# Side-chain replacements in a nanobody against an ANTAR domain protein

The target is an ANTAR domain-containing protein from Verrucomicrobiota.

Target sequence: MTELEQLTALCARLGAEPAQAATMAAQLLKRAEQLAADRQIPRTEALAYLLNLVVQGRNGEVPPAFRPPSPEGGDKRG

Starting nanobody, numbered sequentially along the chain: DVQLQASGGGSVQAGGSLRLSCVASQNISSMVLLGWYRQVPGSQRERVALIILSQTEYAGSVEGRFTISRDNAKNSIYLQMNNLKPEDSAVYYCRALSDRSYWGQGTQVTVSS

Predicted starting complex, target first:
């Protein structure tokens, strides 16, 4: 099972409709790669952060802009 | 609901080995994150070893000494811990993440010098 398939199944379990689930999963993967590149952290660390955020928030939204995990305190994160 | 049962902890001298097991009450093949965390009293729980979307990640302090694995047929997650050090002493918790986070009850590891 690919990463995209695993994330699509997660999004569906969180309540997304099938077409939305695949789109949201792809966006989540893209944001994880952007976060990893922007903060020079391992891709797996970025994925762990985003997966925790998505499950705790129970929303299908992918943030339009990333705020990587850091001591920087200028942006609001839930 | 998914229940996780952790086991395999115990007391061992430094340099020794232990293998932790975590058995899930349901299929784990759909979990997006599986792993082990540890906590000492008075401190925050910390990551030890994770399987995230089929990729593994280890805390730097355990890399090369610990190995995480899974057996989907047995709904189980394992942590092989080699060359144990006193600073590895903690309660170890397994975790599975899907539409919610599931945690095991913890298993104590005590490493004496």
């Amino acid at each position: 099972m690919t990463e995209l398939e695993q994330l699509t199944a997660l999004c569906a379990r969180l309540g997304a409709e099938p077409a939305q689930a695949a789109t949201m999963a792809a966006q989540l993967l893209k944001r994880a790669e952007q976060l990893a590149a922007d903060r020079q952290i391992p891709r797996t660390e970025a994925l762990a952060y985003l997966l925790n955020l998505v499950v705790q928030g129970r929303n299908g939204e992918v943030p339009p802009a990333f705020r990587p995990p850091s001591p920087e305190g200028g942006d609001k994160r839930g | 609901d998914v229940q996780l049962q952790a086991s395999g902890g115990g007391s061992v001298q430094a340099g020794g080995s232990l293998r932790l097991s975590c058995v899930a009450s349901q299929n784990i093949s759909s979990m997006v994150l599986l792993g082990w965390y540890r906590q000492v009293p008075g401190s925050q729980r910390e990551r030890v070893a994770l399987i995230i979307l089929s990729q593994t990640e280890y805390a730097g302090s355990v890399e090369g000494r610990f190995t995480i694995s899974r057996d989907n047929a047995k709904n189980s997650i394992y942590l092989q811990m080699n060359n144990l050090k006193p600073e590895d002493s903690a309660v170890y918790y397994c975790r599975a993440l899907s539409d919610r986070s599931y945690w095991g009850q913890g298993t104590q590891v005590t490493v004496s010098s």

All structures and outcomes here are computed predictions, not experimental measurements.

## Serine in place of Leu33, glycine in place of Ser98

Problem: The binder's Leu33, in CDR1, packs against the target's Ala48, while Ser98, in CDR3, grazes the target's Leu10, Arg13 and Val55. With serine at 33 and glycine at 98, should this variant be predicted to bind worse than its parent, the starting design?

Solution: Yes, far worse. No reliable pose emerges, and the parent stays. Serine may be too small and polar to cover Ala48, but this variant cannot separate the two replacements.

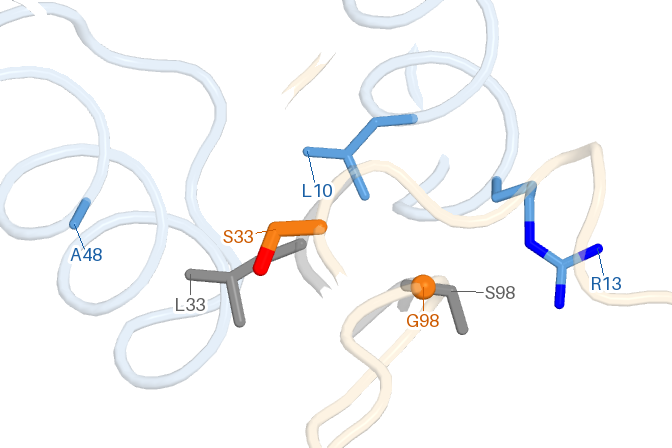
Serine in place of Leu33 and glycine in place of Ser98, overlaid on the parent's pose near the target's Leu10, Arg13 and Ala48, with old side chains gray, new ones orange and target residues blue. Here and below, any dashes link polar atoms that lie close in one sampled model; the text follows the consensus of the predictions, so the two can differ.

## Arginine in place of Ser98

Problem: The binder's Ser98 sits lightly against the target's Leu10, Arg13 and Val55. Does arginine here improve predicted binding?

Solution: No, it makes predicted binding much worse, and the complex cannot be modelled with confidence. A long, positive side chain may crowd this spot and repel the target's Arg13. Ser98 stays.

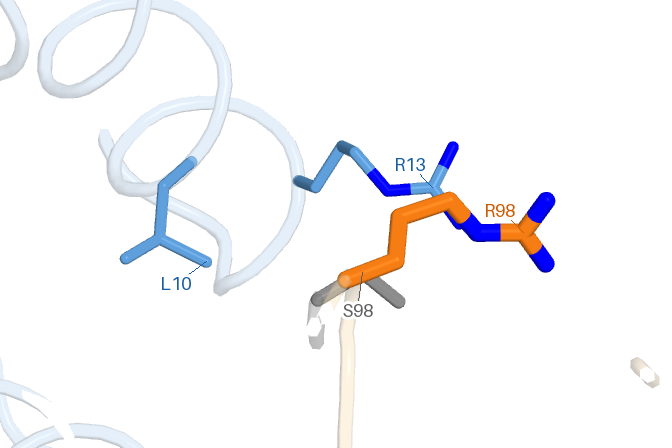
Arginine in place of Ser98, overlaid on the parent's pose beside the target's Leu10 and Arg13.

## Leucine in place of Arg95, isoleucine in place of Arg100

Problem: In the binder's CDR3, Arg95 hydrogen-bonds to the target's Asn52, and Arg100 brushes its Val55. Would leucine at 95 and isoleucine at 100 be a predicted gain or loss for binding?

Solution: A large predicted loss, with no trustworthy pose, so both arginines stay. A leucine side chain cannot hydrogen-bond to Asn52, which is a plausible cause, though Ile100 may share the blame.

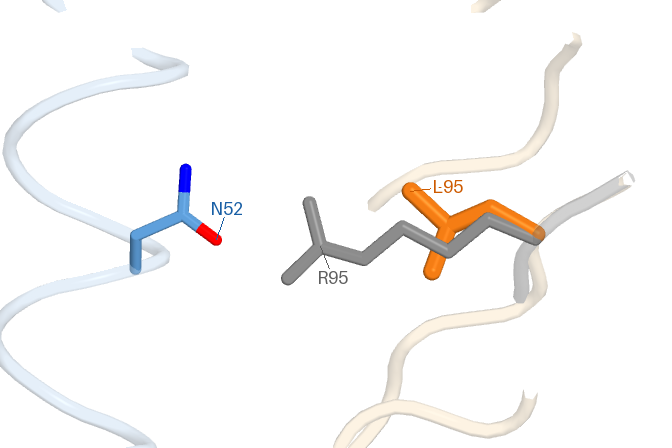
Leucine in place of Arg95, overlaid on the parent's pose beside the target's Asn52.

## Glutamine in place of Ser54, glycine in place of Ser98

Problem: The binder's Ser54, in CDR2, only just reaches the target's Gln6, and Ser98 skims its Leu10, Arg13 and Val55. What should we expect glutamine at 54 and glycine at 98 to do to binding strength?

Solution: Probably strengthen it, by the prediction, and this variant becomes the parent. Gln54 packs against the target's Glu3 and hydrogen-bonds to Gln6 and the backbone of Met1, while Gly98 keeps the same faint contacts as serine. Glutamine's longer reach and amide tip seem to suit the target's polar N-terminus, although its effect is not isolated. Since Gly98 is tolerated here, Ser33 looks the likelier culprit in the earlier pair.

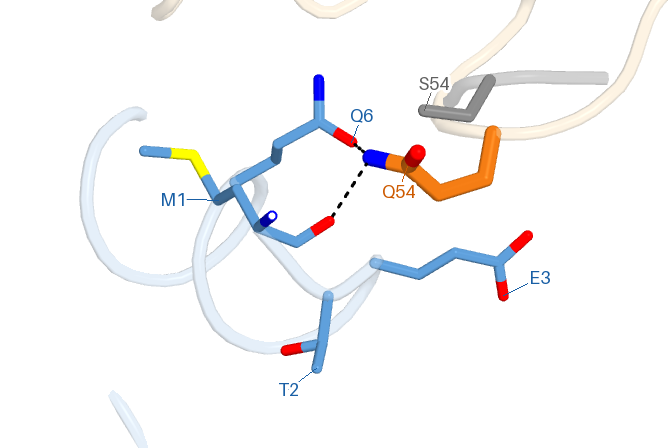
Glutamine in place of Ser54, with the target's Met1, Thr2, Glu3 and Gln6.

## Threonine in place of Val32

Problem: The binder's Val32, in CDR1, nestles against the target's Leu10 and Leu51. Is predicted binding tighter or looser with threonine here?

Solution: Much looser in the prediction, which finds no dependable pose. Threonine has nearly valine's shape but trades a methyl for a hydroxyl, and two leucine side chains offer that hydroxyl no partner. The site appears to need a nonpolar residue, and Val32 stays.

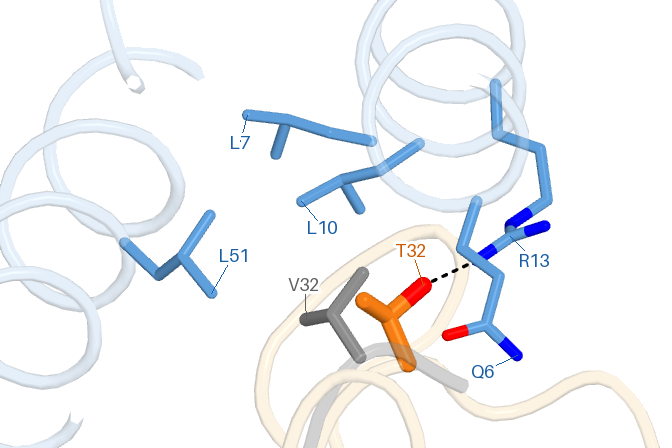
Threonine in place of Val32, with the target's Leu7, Leu10 and Leu51.

## Valine in place of Ile52

Problem: In the parent, the binder's Ile52, in CDR2, rests on the target's Thr44 and Leu47. Should the valine variant be predicted to bind worse?

Solution: No, it is predicted to bind better and becomes the parent. Val52 packs against the target's Leu47 and Ala48. Valine keeps the branched, nonpolar character with one carbon fewer, which may let CDR2 sit more comfortably against this helix.

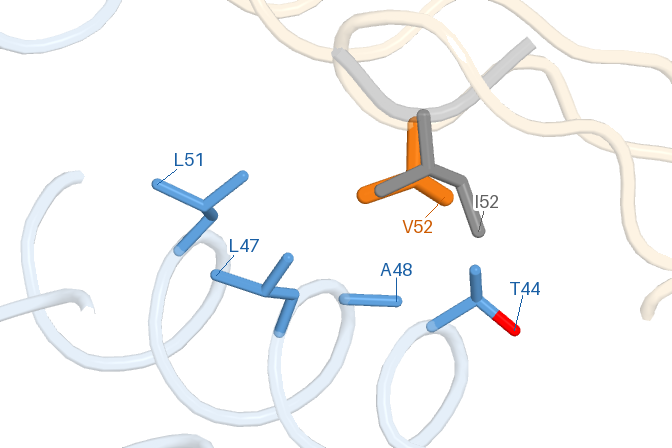
Valine in place of Ile52, with the target's Thr44, Leu47 and Ala48.

## Leucine in place of both Gln55 and Glu57

Problem: In the binder's CDR2, Gln55 grazes the target's Glu3 and Thr44. Glu57 lies against the target's Thr44 and Glu45, putting two negative charges close together. Does leucine at both positions improve predicted binding?

Solution: No, predicted binding is far worse, with no credible pose, and the parent stands. Removing the like charge is not enough in this pair. Leucine offers no hydrogen bonds to these polar neighbours, but either replacement could be responsible.

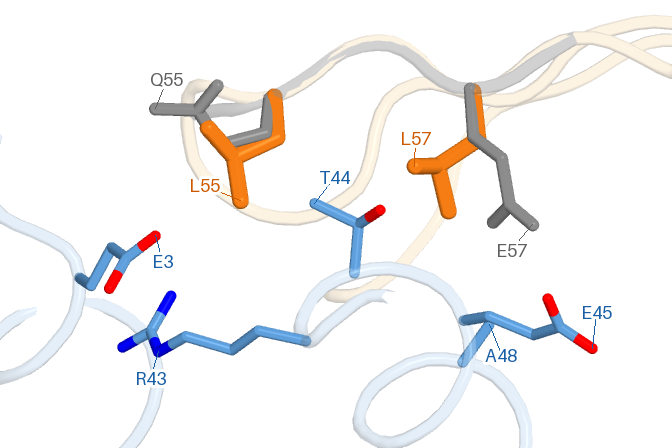
Leucine in place of Gln55 and Glu57, overlaid on the parent's pose near the target's Glu3, Thr44 and Glu45.

## Tryptophan in place of Glu57, threonine in place of Asp99

Problem: The binder's Glu57 still touches the target's Thr44 and like-charged Glu45. Asp99, in CDR3, makes faint contact with the target's Leu10, Arg13, Leu14 and Val55. Would tryptophan at 57 and threonine at 99 be a predicted gain or loss?

Solution: A predicted gain, and both are carried forward. Trp57 hydrogen-bonds to the target's Glu45, and Thr99 packs against its Arg13 and Leu14. The binder's framework residue Arg47 also gains a salt bridge with Glu45. Tryptophan removes the repulsion and, unlike leucine, supplies a hydrogen-bond donor, while threonine's methyl may suit Leu14. The credit cannot be divided between them.

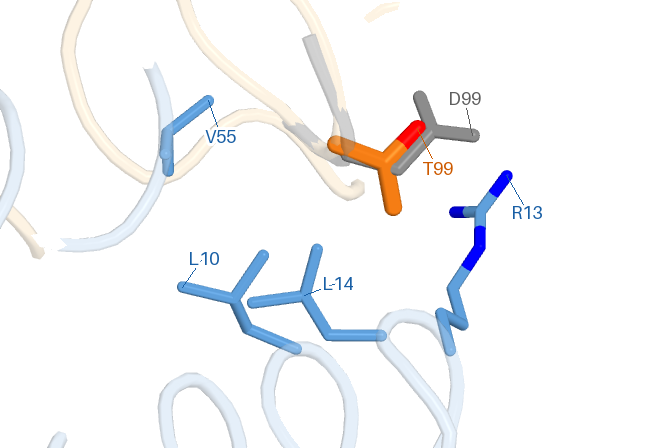
Threonine in place of Asp99, with the target's Leu10, Arg13, Leu14 and Val55.

## Phenylalanine in place of Val32, serine in place of Thr99

Problem: The binder's Val32 contacts the target's Leu10 and Leu51, and Thr99 contacts its Arg13 and Leu14. What should we expect from phenylalanine at 32 and serine at 99?

Solution: Probably much weaker binding, as the prediction yields no convincing pose. Phenylalanine is nonpolar but may be too big for valine's space, and serine lacks threonine's methyl. Either could matter, and neither is kept.

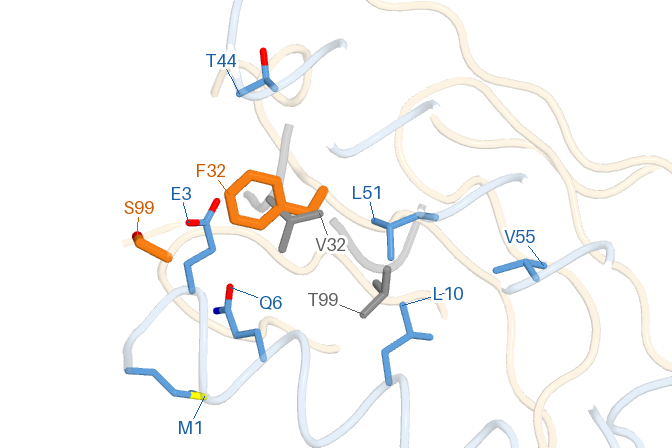
Phenylalanine in place of Val32 and serine in place of Thr99, with target residues including Leu10, Leu51 and Val55.

## Methionine in place of Leu53, arginine in place of Leu97

Problem: The binder's Leu53, in CDR2, fits against the target's Glu3, Gln6, Leu7 and Leu47. Leu97, in CDR3, covers the target's Leu51 and Val55. Is modelled binding tighter or looser with methionine at 53 and arginine at 97?

Solution: Far looser as modelled, and the pose is too uncertain to read. Arginine would bring a charge onto a greasy patch, and flexible methionine may fit less snugly than leucine. Their effects are not separated, and both leucines stay.

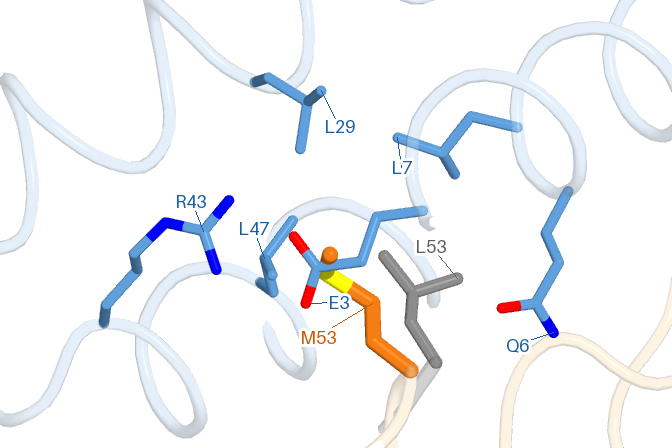
Methionine in place of Leu53, overlaid on the parent's pose near the target's Glu3, Gln6, Leu7 and Leu47.

## Histidine in place of Ser101

Problem: The binder's Ser101, in CDR3, brushes the target's Val55 and Gln56. Should the histidine variant be predicted to bind worse than the parent?

Solution: Yes, it is predicted to bind worse, so Ser101 stays. His101 does pack against Val55 and Gln56, so the contacts do not explain the result. Touching more of the target does not guarantee a better prediction.

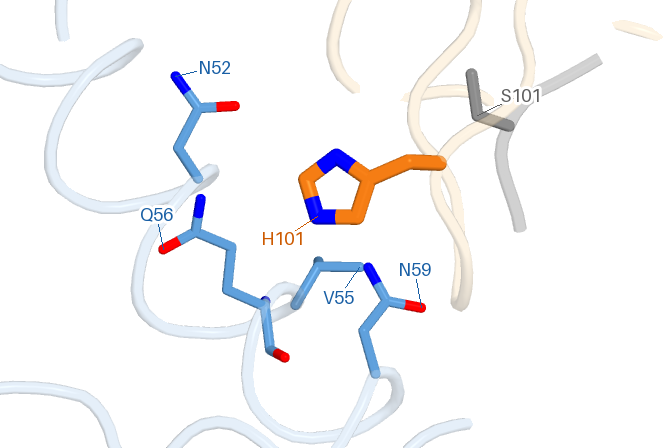
Histidine in place of Ser101, with the target's Val55, Gln56 and Asn59.

## Serine in place of Gln55

Problem: In the present parent, the binder's Gln55 leans on the target's Thr44. Does serine here improve predicted binding?

Solution: Yes, the prediction improves, and this variant becomes the parent. Ser55 keeps the Thr44 contact. The binder's Val52 now reaches Thr44 too, and Trp57 packs against Thr44 and Glu45. A small polar residue may leave its neighbours room to settle, which the leucine tried earlier would be less likely to do.

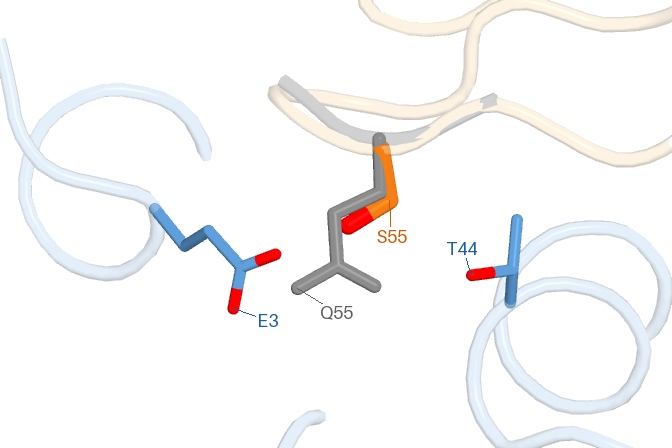
Serine in place of Gln55 near the target's Glu3 and Thr44, with the earlier binder overlaid on the new pose.

## Threonine in place of Leu50

Problem: The binder's Leu50, in CDR2, has only a glancing contact with the target's Ala48. Would threonine be a predicted gain or loss?

Solution: A large predicted loss, with no reliable placement of the binder. So slight a contact does not explain this. Leucine may support the nanobody's own binding surface in a way a smaller, more polar residue cannot. Leu50 stays.

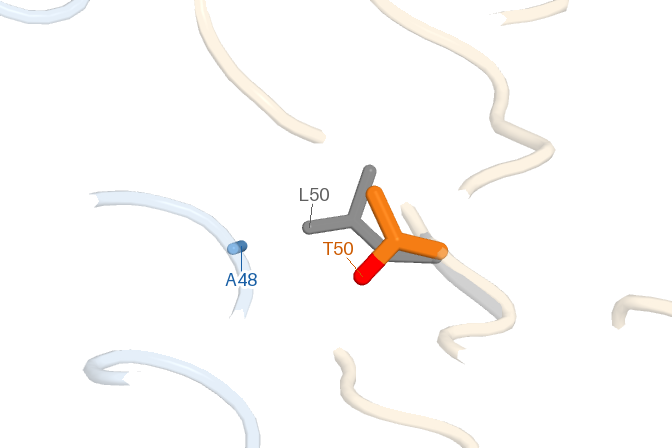
Threonine in place of Leu50, overlaid on the parent's pose beside the target's Ala48.

## Histidine in place of Leu97

Problem: The binder's Leu97 now packs against the target's Leu51, Asn52 and Val55. What should we expect histidine to do to binding strength?

Solution: Probably weaken it greatly, according to the prediction, so Leu97 stays. His97 still touches Leu51 and Val55 and even hydrogen-bonds to the backbone of Leu51. But the pose shifts, and two hydrogen bonds disappear: from the binder's Ser30 to the target's Arg13, and between the binder's Thr99 backbone and the target's Asn59. A flat, polar ring seems a poor substitute for leucine's branched shape.

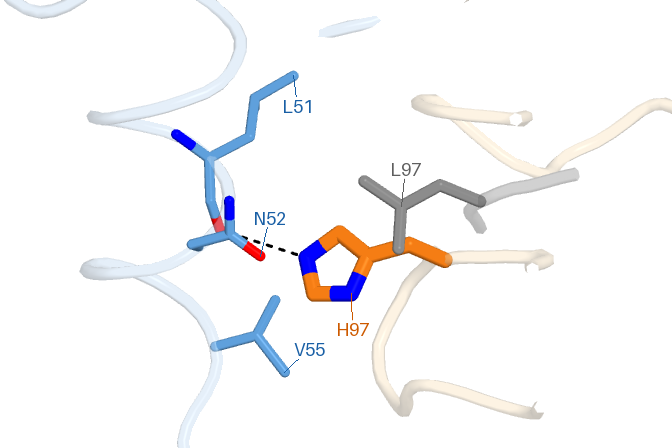
Histidine in place of Leu97, with the target's Leu51, Asn52 and Val55.

## Histidine in place of Leu97, asparagine in place of Tyr102

Problem: The binder's Leu97 rests on the target's Leu51, Asn52 and Val55, while Tyr102, in CDR3, has no consistent target contact. Is predicted binding tighter or looser with histidine at 97 and asparagine at 102?

Solution: Much looser in the prediction, this time without a trustworthy pose. His97 alone already gives a large predicted loss, so we learn only that Asn102 does not rescue it. The parent is unchanged.

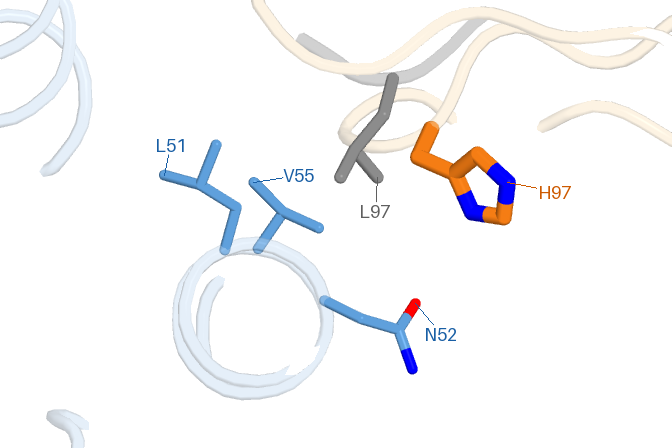
Histidine in place of Leu97 in this paired variant, with the target's Leu51, Asn52 and Val55.

## Tryptophan in place of Thr99

Problem: The binder's Thr99 packs against the target's Arg13 and Leu14, and its backbone hydrogen-bonds to the target's Asn59. Should the tryptophan variant be predicted to bind worse?

Solution: Yes, the prediction is worse than the parent's, and Thr99 stays. Trp99 keeps only the Arg13 packing, and the binder's Ser30 loses its hydrogen bond to Arg13. The bulky ring probably disturbs a site that compact threonine fits well.

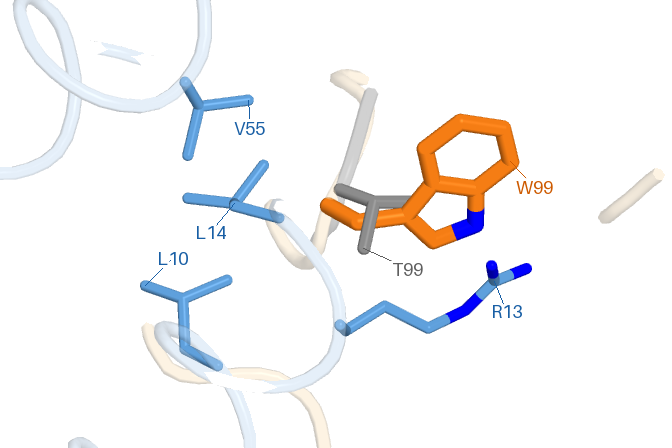
Tryptophan in place of Thr99, with the target's Leu10, Arg13, Leu14 and Val55.

## Asparagine in place of Leu33, isoleucine in place of Leu53

Problem: The binder's Leu33 covers the target's Ala48, and Leu53 meets its Glu3, Gln6, Leu7 and Leu47. Do asparagine at 33 and isoleucine at 53 improve predicted binding?

Solution: No, they make predicted binding worse and are dropped. Asn33 only grazes the target's Ala48 and Asn52, and Ile53 keeps the other contacts but loses Leu47. The pose moves, and the binder's Ser30 and Gln54 lose their hydrogen bonds to the target's Arg13 and Gln6, respectively. Both replacements thin the nonpolar packing, so either may contribute.

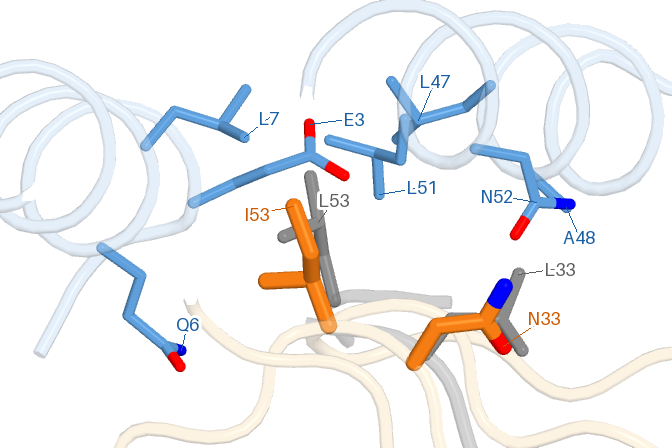
Asparagine in place of Leu33 and isoleucine in place of Leu53, with the target's Glu3, Gln6, Leu7, Leu47, Ala48 and Asn52.

## Phenylalanine in place of Leu97, aspartate in place of Ser101

Problem: The binder's Leu97 contacts the target's Leu51, Asn52 and Val55, while Ser101 has no steady contact in this parent. Would phenylalanine at 97 and aspartate at 101 be a predicted gain or loss?

Solution: A large predicted loss, so the parent stands. Phe97 packs against the same residues as leucine, and Asp101 skims the target's Gln56, so the contacts offer little explanation. The ring's shape or the added charge could be at fault.

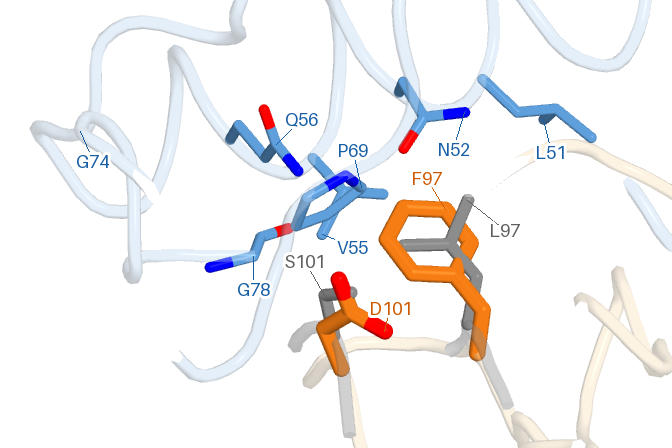
Phenylalanine in place of Leu97 and aspartate in place of Ser101, with the target's Leu51, Asn52, Val55 and Gln56.

## Glutamine in place of Leu50, tyrosine in place of Leu53

Problem: The binder's Leu50 just touches the target's Ala48, and Leu53 sits against its Glu3, Gln6, Leu7 and Leu47. What should we expect from glutamine at 50 and tyrosine at 53?

Solution: Probably far weaker binding, with no dependable pose predicted. Glutamine, like threonine before it, makes position 50 more polar, and tyrosine may be too large for position 53. The effects are not separated, and neither replacement is kept.

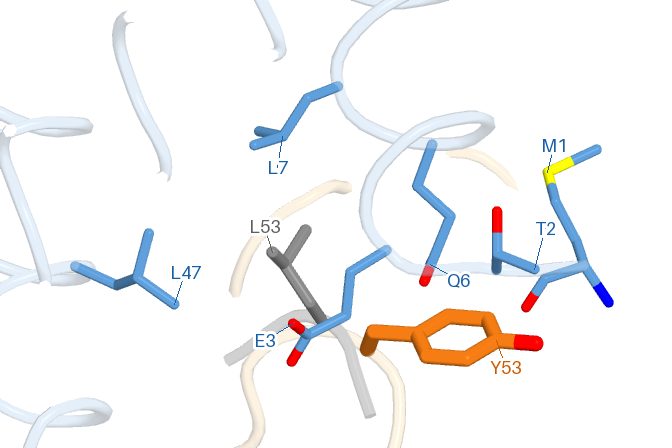
Tyrosine in place of Leu53, overlaid on the parent's pose near the target's Glu3, Gln6, Leu7 and Leu47.

## The resulting design and what the target wants

The best design is the variant that introduced Ser55. It carries Val52, Gln54, Ser55, Trp57, Gly98 and Thr99, has a confidently modelled interface, and is predicted to bind far better than the starting nanobody.

Final sequence: DVQLQASGGGSVQAGGSLRLSCVASQNISSMVLLGWYRQVPGSQRERVALIVLQSTWYAGSVEGRFTISRDNAKNSIYLQMNNLKPEDSAVYYCRALGTRSYWGQGTQVTVSS

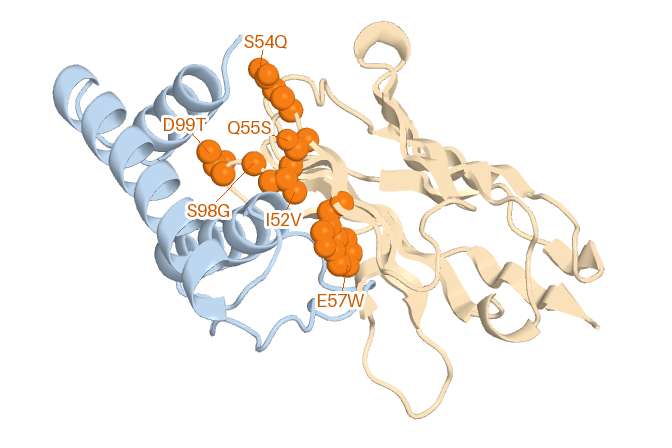
The whole final complex, with the target pale blue, the binder pale orange and side chains that differ from the start as orange spheres.

The predictions favor medium-sized aliphatic side chains over the target's nonpolar helical surface. The binder's Val32 meets the target's Leu10 and Leu51, Leu33 covers Ala48, Val52 packs against Thr44, Leu47 and Ala48, Leu53 meets Leu7 and Leu47, and Leu97 covers Leu51 and Val55. Leucine is also favored at binder position 50, despite its slight contact.

Around that core, they favor polar partners. The binder's Gln54 hydrogen-bonds to the target's Met1 backbone and Gln6, Ser30 to Arg13, and Arg95 to Asn52. The target's Glu45 takes a hydrogen bond from the binder's Trp57 and a salt bridge from its Arg47. Small residues suit binder positions 55, 98 and 101, and threonine suits 99, beside the target's Arg13 and Leu14. The support for Gln54, Trp57, Arg95 and Gly98 comes from paired replacements, so their individual worth is less certain.

The predictions disfavor polar groups or rings in the aliphatic core, arginine at binder position 98, tryptophan at 99 and histidine at 101, and they suggest keeping negative charge away from the target's Glu45. Above all, they favor preserving the fit already in place, since a new contact can come at the cost of others.